Designing an antibody Fv against a DUF551 domain-containing protein

A glycine-rich stretch of protein offers few side chains to grip, and any backbone that a binder buries there loses its hydrogen bonds to water. This site on a DUF551 domain-containing protein from Enterobacterales posed that problem alongside a patch of aliphatic side chains.

Target: MKWISVGDSLPETRSQFQMVIVASNKGIGVANYNKVNGFERVVLNGGTQYSRLEISHWMYLPEDPVS

Starting Fv: VH: EVQLVESGGGLVQPGGSLRLSCAASGYTSRQPYIHWVRQAPGKGLEWVGMILRVVGHTRFNPNFKDRFTISADTSKNTAYLQMNSLRAEDTAVYYCATLFNPVTNSYYWGQGTLVTVSS VL: DIQMTQSPSSLSASVGDRVTITCKSSQSLYNDDVDKNFLAWYQQKPGKAPKLLIYWASTLFSGVPSRFSGSGSGTDFTLTISSLQPEDFATYYCQQSLSTPYTFGQGTKVEIK

Every structure and binding outcome here was computed rather than measured. HC and LC mark the binder's heavy and light chains, and unprefixed residues belong to the target. Numbering is sequential along each chain.

Initially, HC Tyr33 and LC Tyr102 hydrogen-bonded to the target's backbone between Val43 and Gly47. CDR-H2 covered Ile21, Ile28, Gly29 and Met59, while CDR-L1 lay along Thr48 to Ser51. Each mutant was compared with the template, the best design so far, and its mutations were kept only if it replaced that template.

1. HC T28S/L52I with LC L98G amounted to a predicted downgrade to binding. HC Leu52 had rested on Gly29, the backbone of LC Leu98 had hydrogen-bonded to Thr48, and HC Thr28 had only grazed Asp64. The mutant could not be placed reliably, so its contacts offered no explanation. Isoleucine's different branching or glycine's flexibility may have disturbed the fit.

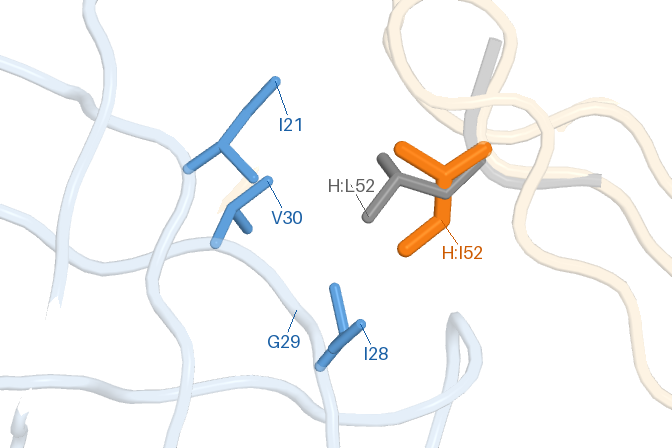
HC L52I near Ile28, Gly29 and Val30, with the old side chain gray, the new one orange and target residues blue. Dashes in these pictures mark polar contacts in a single prediction; the text counts only contacts that most of the models share.

2. For HC H57R, predicted affinity was far lower than the template's. HC His57 had lain against Ile28, and no dependable binding mode emerged with arginine. This mutation stood alone, so the loss belonged to it. A long, charged side chain probably suited that hydrocarbon neighbour less than a compact ring did.

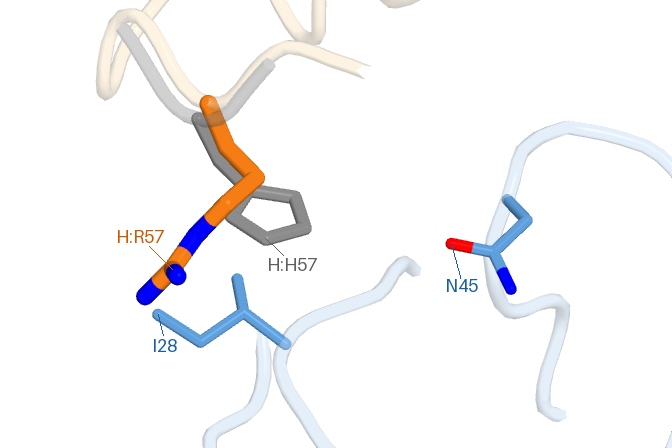
HC H57R beside target Ile28 and Asn45.

3. Carrying HC S29A/L52F/P102A, the binder was expected to attach much less firmly. Alanine removed the hydroxyl of HC Ser29, a hydrogen-bond partner of Asp64, and phenylalanine may have crowded Gly29. HC Pro102 had merely brushed Arg41. With the new arrangement uncertain, these effects could not be separated.

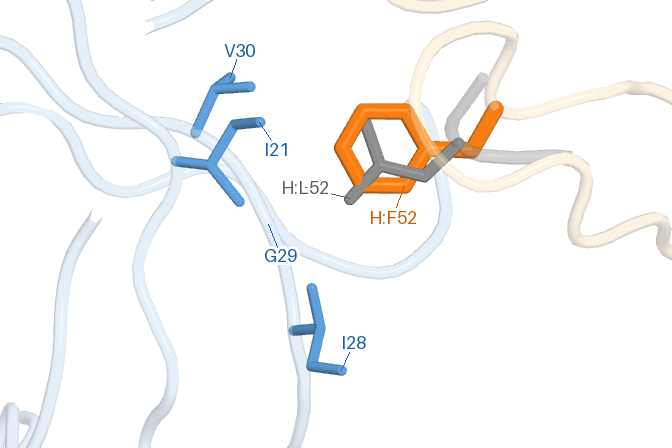
HC L52F with target Ile21, Ile28, Gly29 and Val30.

4. The HC Y33T/M50Q mutant showed greatly reduced binding in the prediction. HC Tyr33 had covered Val30, Asn45 and Gly46 while bonding to the backbone of Val43 and Asn45, and HC Met50 had leaned on Asn45. No convincing complex resulted, perhaps because threonine could not fill the ring's space.

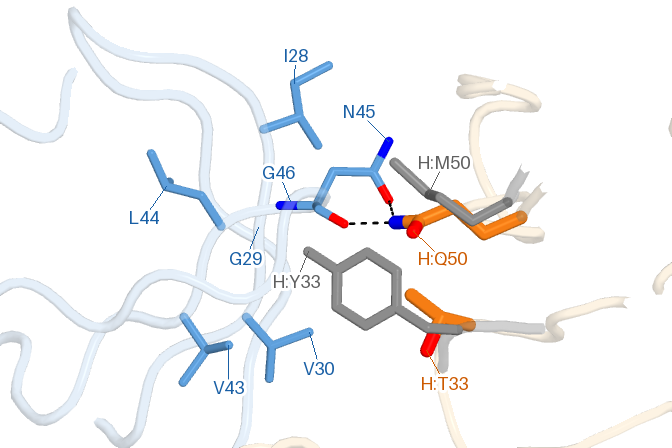
HC Y33T/M50Q around target Val30, Val43, Asn45 and Gly46.

5. The thing to know about LC F38Q is that it strengthened the modelled interaction. Phenylalanine had simply pressed against Thr48 and Gln49. Glutamine still touched Gln49 and added hydrogen bonds to the backbone of Gly47 and Gln49, apparently satisfying polar groups that a phenyl ring could not. Elsewhere, HC Leu99 reached Gly46, while LC Ser97 lost its backbone bond to Thr48. This mutant became the template.

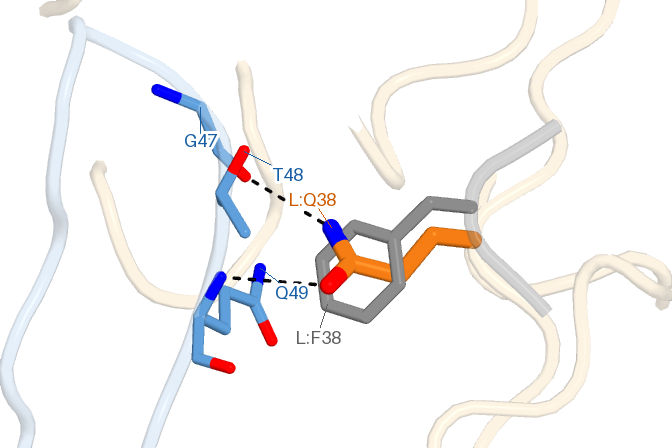
LC F38Q next to target Gly47, Thr48 and Gln49.

6. LC S97E/Y102T was a large downgrade to predicted binding. LC Tyr102 had hydrogen-bonded to the backbone of Leu44, Asn45, Gly47 and Thr48, whereas threonine made no lasting contact. HC His35 also lost its bond to Gly46. LC position 97 stayed marginal as either residue, so the missing tyrosine seemed the likelier cause.

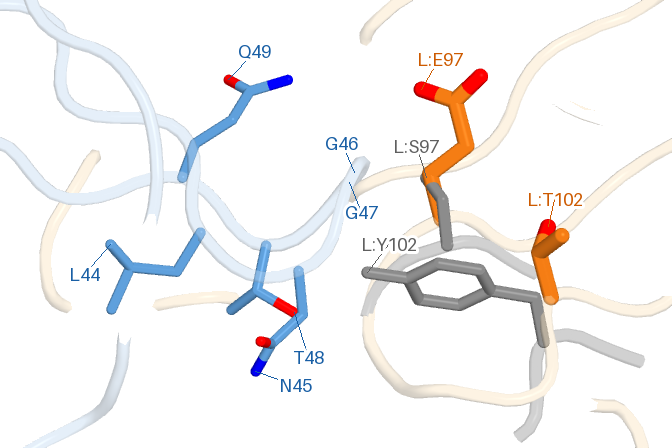
LC S97E/Y102T along target Leu44 to Gln49.

7. For LC V34Y/T59N/S99T, computed affinity was higher than the template's. LC Tyr34 kept valine's contacts with Gln49 and Tyr50 but gave up Ser51, and the other mutated positions had little or no contact before or after. HC Tyr33 and HC Leu99 now reached Val43, and HC Asn105 bonded to Gln49, although hydrogen bonds to Asn45 and Ser51 disappeared. The contacts singled out no mutation, and all three entered the template.

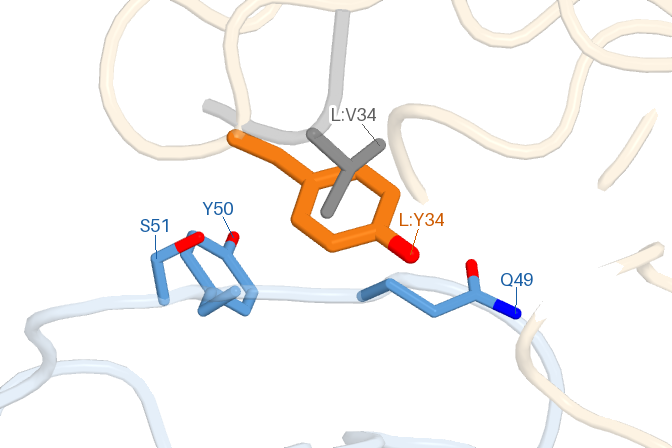
LC V34Y beside target Gln49, Tyr50 and Ser51.

8. Carrying HC Y33F and LC Q38Y/Y102F, the binder was predicted to hold less firmly. Both phenylalanines still lay against the target but lacked the tyrosines' hydrogen bonds to its backbone. LC Tyr38 bonded to the backbone of Gln49 instead of Gly47, and LC Asn31 and HC Asn105 lost their bonds to Gln49. The thinner polar network plausibly accounted for the decline.

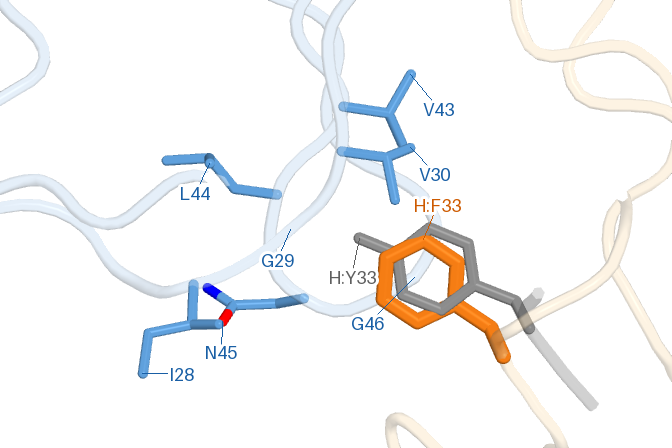
HC Y33F near target Gly29, Val30, Asn45 and Gly46.

9. The HC Q31I/Y33F mutant showed reduced binding in the model. HC position 31 made no persistent contact in either form. HC Phe33 again gained Gly29 but lost Val43 and the backbone hydrogen bonds. CDR-H3 picked up Met19 while shedding its bonds to Gln49. The missing hydroxyl may have mattered, though an indirect effect of HC Ile31 remained possible.

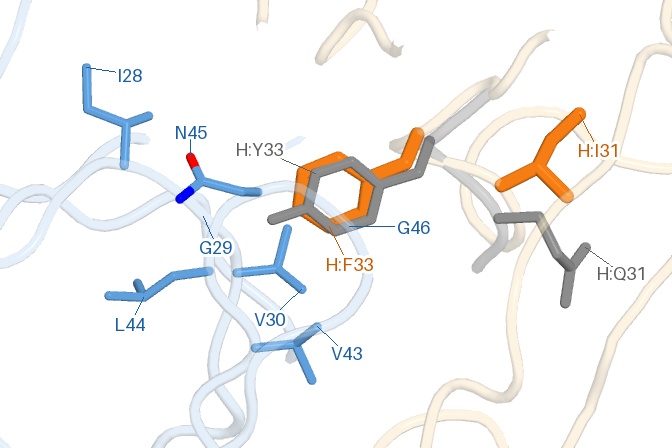
HC Q31I/Y33F with target Ile28 to Val30 and Val43 to Gly46.

10. The main point about HC R30E/Y33D is that it greatly weakened the predicted interaction. HC Arg30 had only skimmed Met19, while HC Tyr33 had been central. The mutant found no trustworthy placement. A short carboxylate probably could not replace the ring's packing and would have been costly to bury.

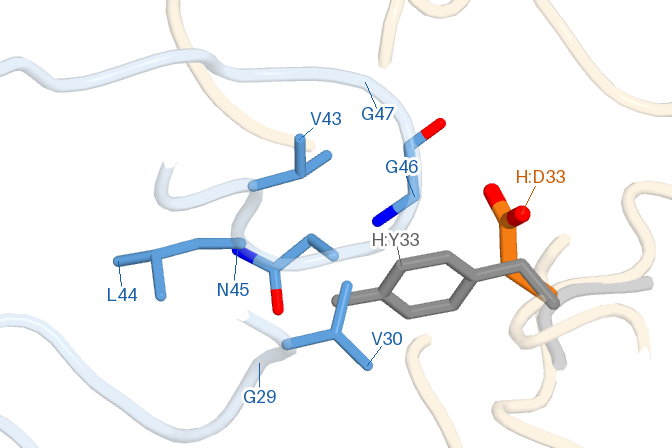
HC Y33D, overlaid on the template's pose, near target Val30 and Val43 to Gly47.

11. HC Y33F/V55I counted as an upgrade to predicted binding. HC Ile55 kept Ile21 and Met59 and extended to Met1. HC Phe33 gave up the backbone bonds but sat against Gly29, Val30, Val43 and Gly46, and HC Arg59 gained a hydrogen bond to Asn45. Since HC Y33F had also appeared in losing mutants, fuller hydrophobic packing by isoleucine was a plausible, unproven source of the gain. Both mutations joined the template.

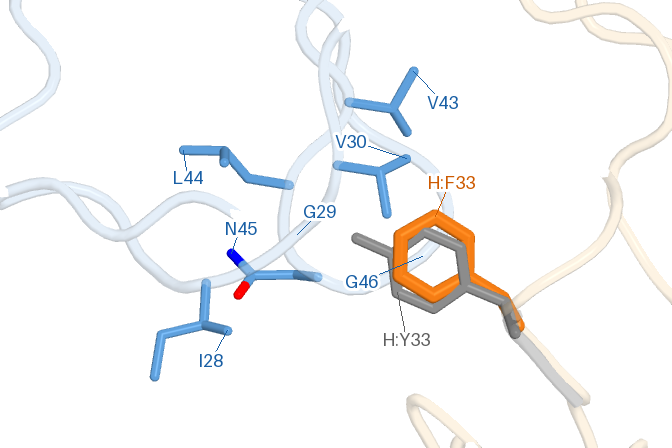
HC Y33F among target Gly29, Val30, Val43 and Gly46.

12. For HC V54I/V103W/Y107H, modelled affinity was lower than the template's. HC Ile54 added Met1 to its neighbours, and HC Trp103 spread over Met19, Ala31, Asn32 and Arg41, where valine had hardly made contact. However, HC His107 lost tyrosine's bond to the Gly46 backbone, and HC Pro102 lost its backbone bond to Gln49. The extra packing apparently did not repay those losses.

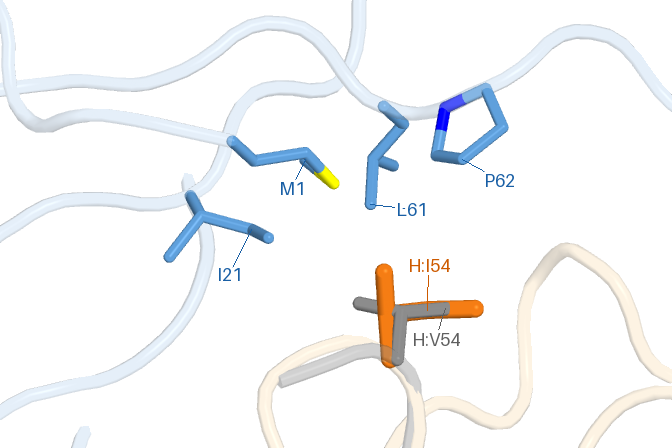
HC V54I with target Met1, Ile21, Leu61 and Pro62.

13. Carrying HC F33R and LC Y102F, the binder was expected to attach far less firmly. The mutations put a charge where a ring had covered Val30 and Val43, and removed the hydroxyl that served the backbone around Gly47. Either could have been damaging, and the predicted complex was too uncertain to tell.

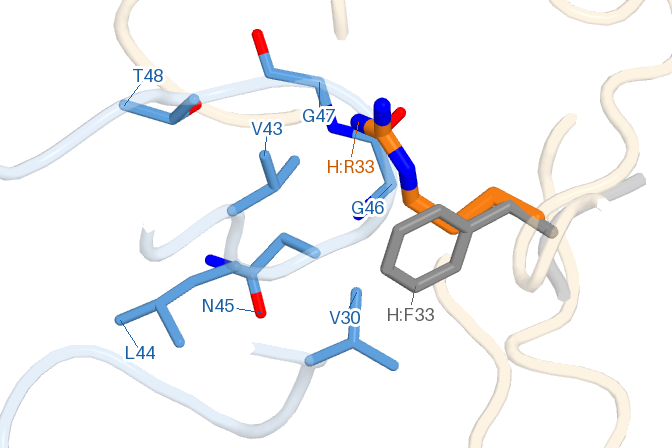
HC F33R, superimposed on the template's pose, beside target Val30 and Val43 to Thr48.

14. The mutant combining HC I55V and LC D33I showed sharply reduced predicted binding. HC Val55 no longer reached Met1. LC Asp33 had hydrogen-bonded to the backbone of Ser51, Arg52 and Leu53, whereas isoleucine kept only contact with Tyr50 and a bond from its own backbone to Ser51. A carboxylate can accept bonds from successive backbone NH groups, so its removal likely contributed.

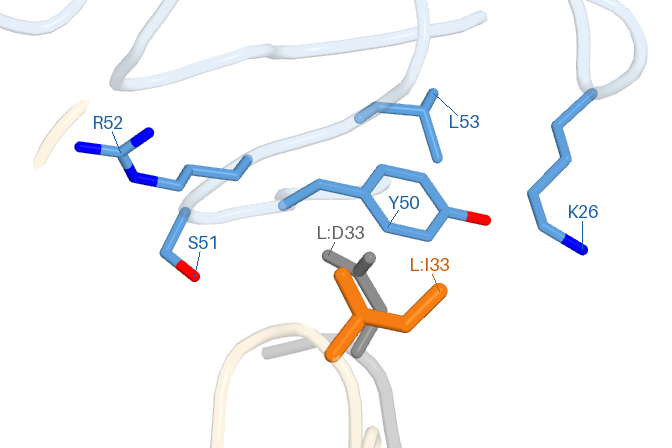
LC D33I alongside target Tyr50 to Leu53.

15. The thing to note about HC H57V/N105Y with LC Y102L is that it severely weakened the computed interaction. HC His57 had contacted Ile28, HC Asn105 had been peripheral, and leucine could not reproduce the side-chain hydrogen bonds of LC Tyr102. No reliable structure was available to apportion the loss.

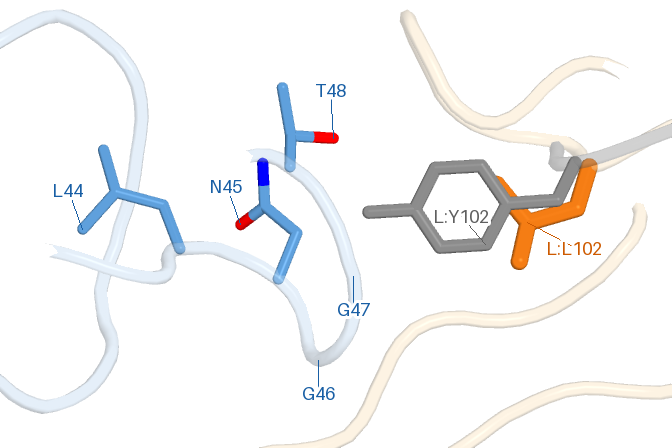
LC Y102L, placed on the template's pose, with target Leu44 to Thr48.

16. HC I55V/Y107W with LC Q38Y came out as a major downgrade to predicted binding. HC Val55 retained only Met59, and HC Trp107 scarcely met Gly46, whose backbone had bonded to tyrosine. LC Tyr38 lay against Thr48 and Gln49, keeping the bond to the latter's backbone but losing the one to its side chain. Hydrophobic and polar losses probably combined.

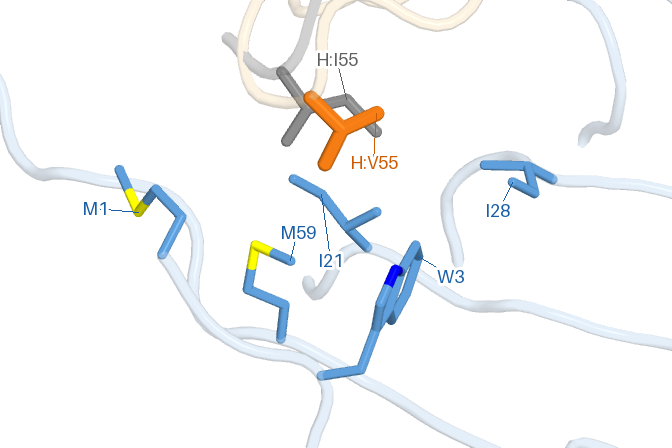
HC I55V near target Met1, Trp3, Ile21 and Met59.

Mutant 11 was the best design, carrying HC Y33F/V55I and LC V34Y/F38Q/T59N/S99T. It was predicted to bind far better than the starting Fv, with moderate confidence in its modelled interface.

Final Fv: VH: EVQLVESGGGLVQPGGSLRLSCAASGYTSRQPFIHWVRQAPGKGLEWVGMILRVIGHTRFNPNFKDRFTISADTSKNTAYLQMNSLRAEDTAVYYCATLFNPVTNSYYWGQGTLVTVSS VL: DIQMTQSPSSLSASVGDRVTITCKSSQSLYNDDYDKNQLAWYQQKPGKAPKLLIYWASNLFSGVPSRFSGSGSGTDFTLTISSLQPEDFATYYCQQSLTTPYTFGQGTKVEIK

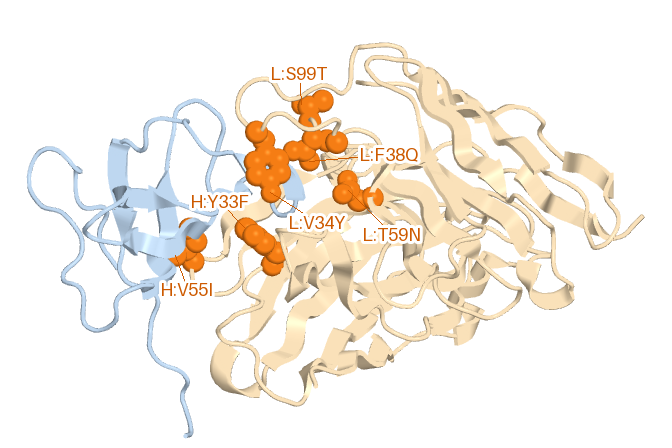
The whole final complex, with the target pale blue, the binder pale orange and side chains that differ from the start as orange spheres.

The predictions favored hydrogen-bonding side chains along the target's backbone from Leu44 to Leu53: tyrosine at LC 102 and HC 107, glutamine at LC 38 and aspartate at LC 33. Against the nonpolar surface, they favored an aromatic ring at HC 33, with or without its hydroxyl, aliphatic residues at HC 52, 54 and 55 (leucine, valine and isoleucine), and histidine at HC 57. Only the preferences at LC 38 and HC 57 rested on single mutations, and the rest were inferred from combinations. The predictions disfavored small or charged residues at HC 33, arginine at HC 57, replacement of LC Tyr102, and added bulk that came at the expense of hydrogen bonds to the target's backbone.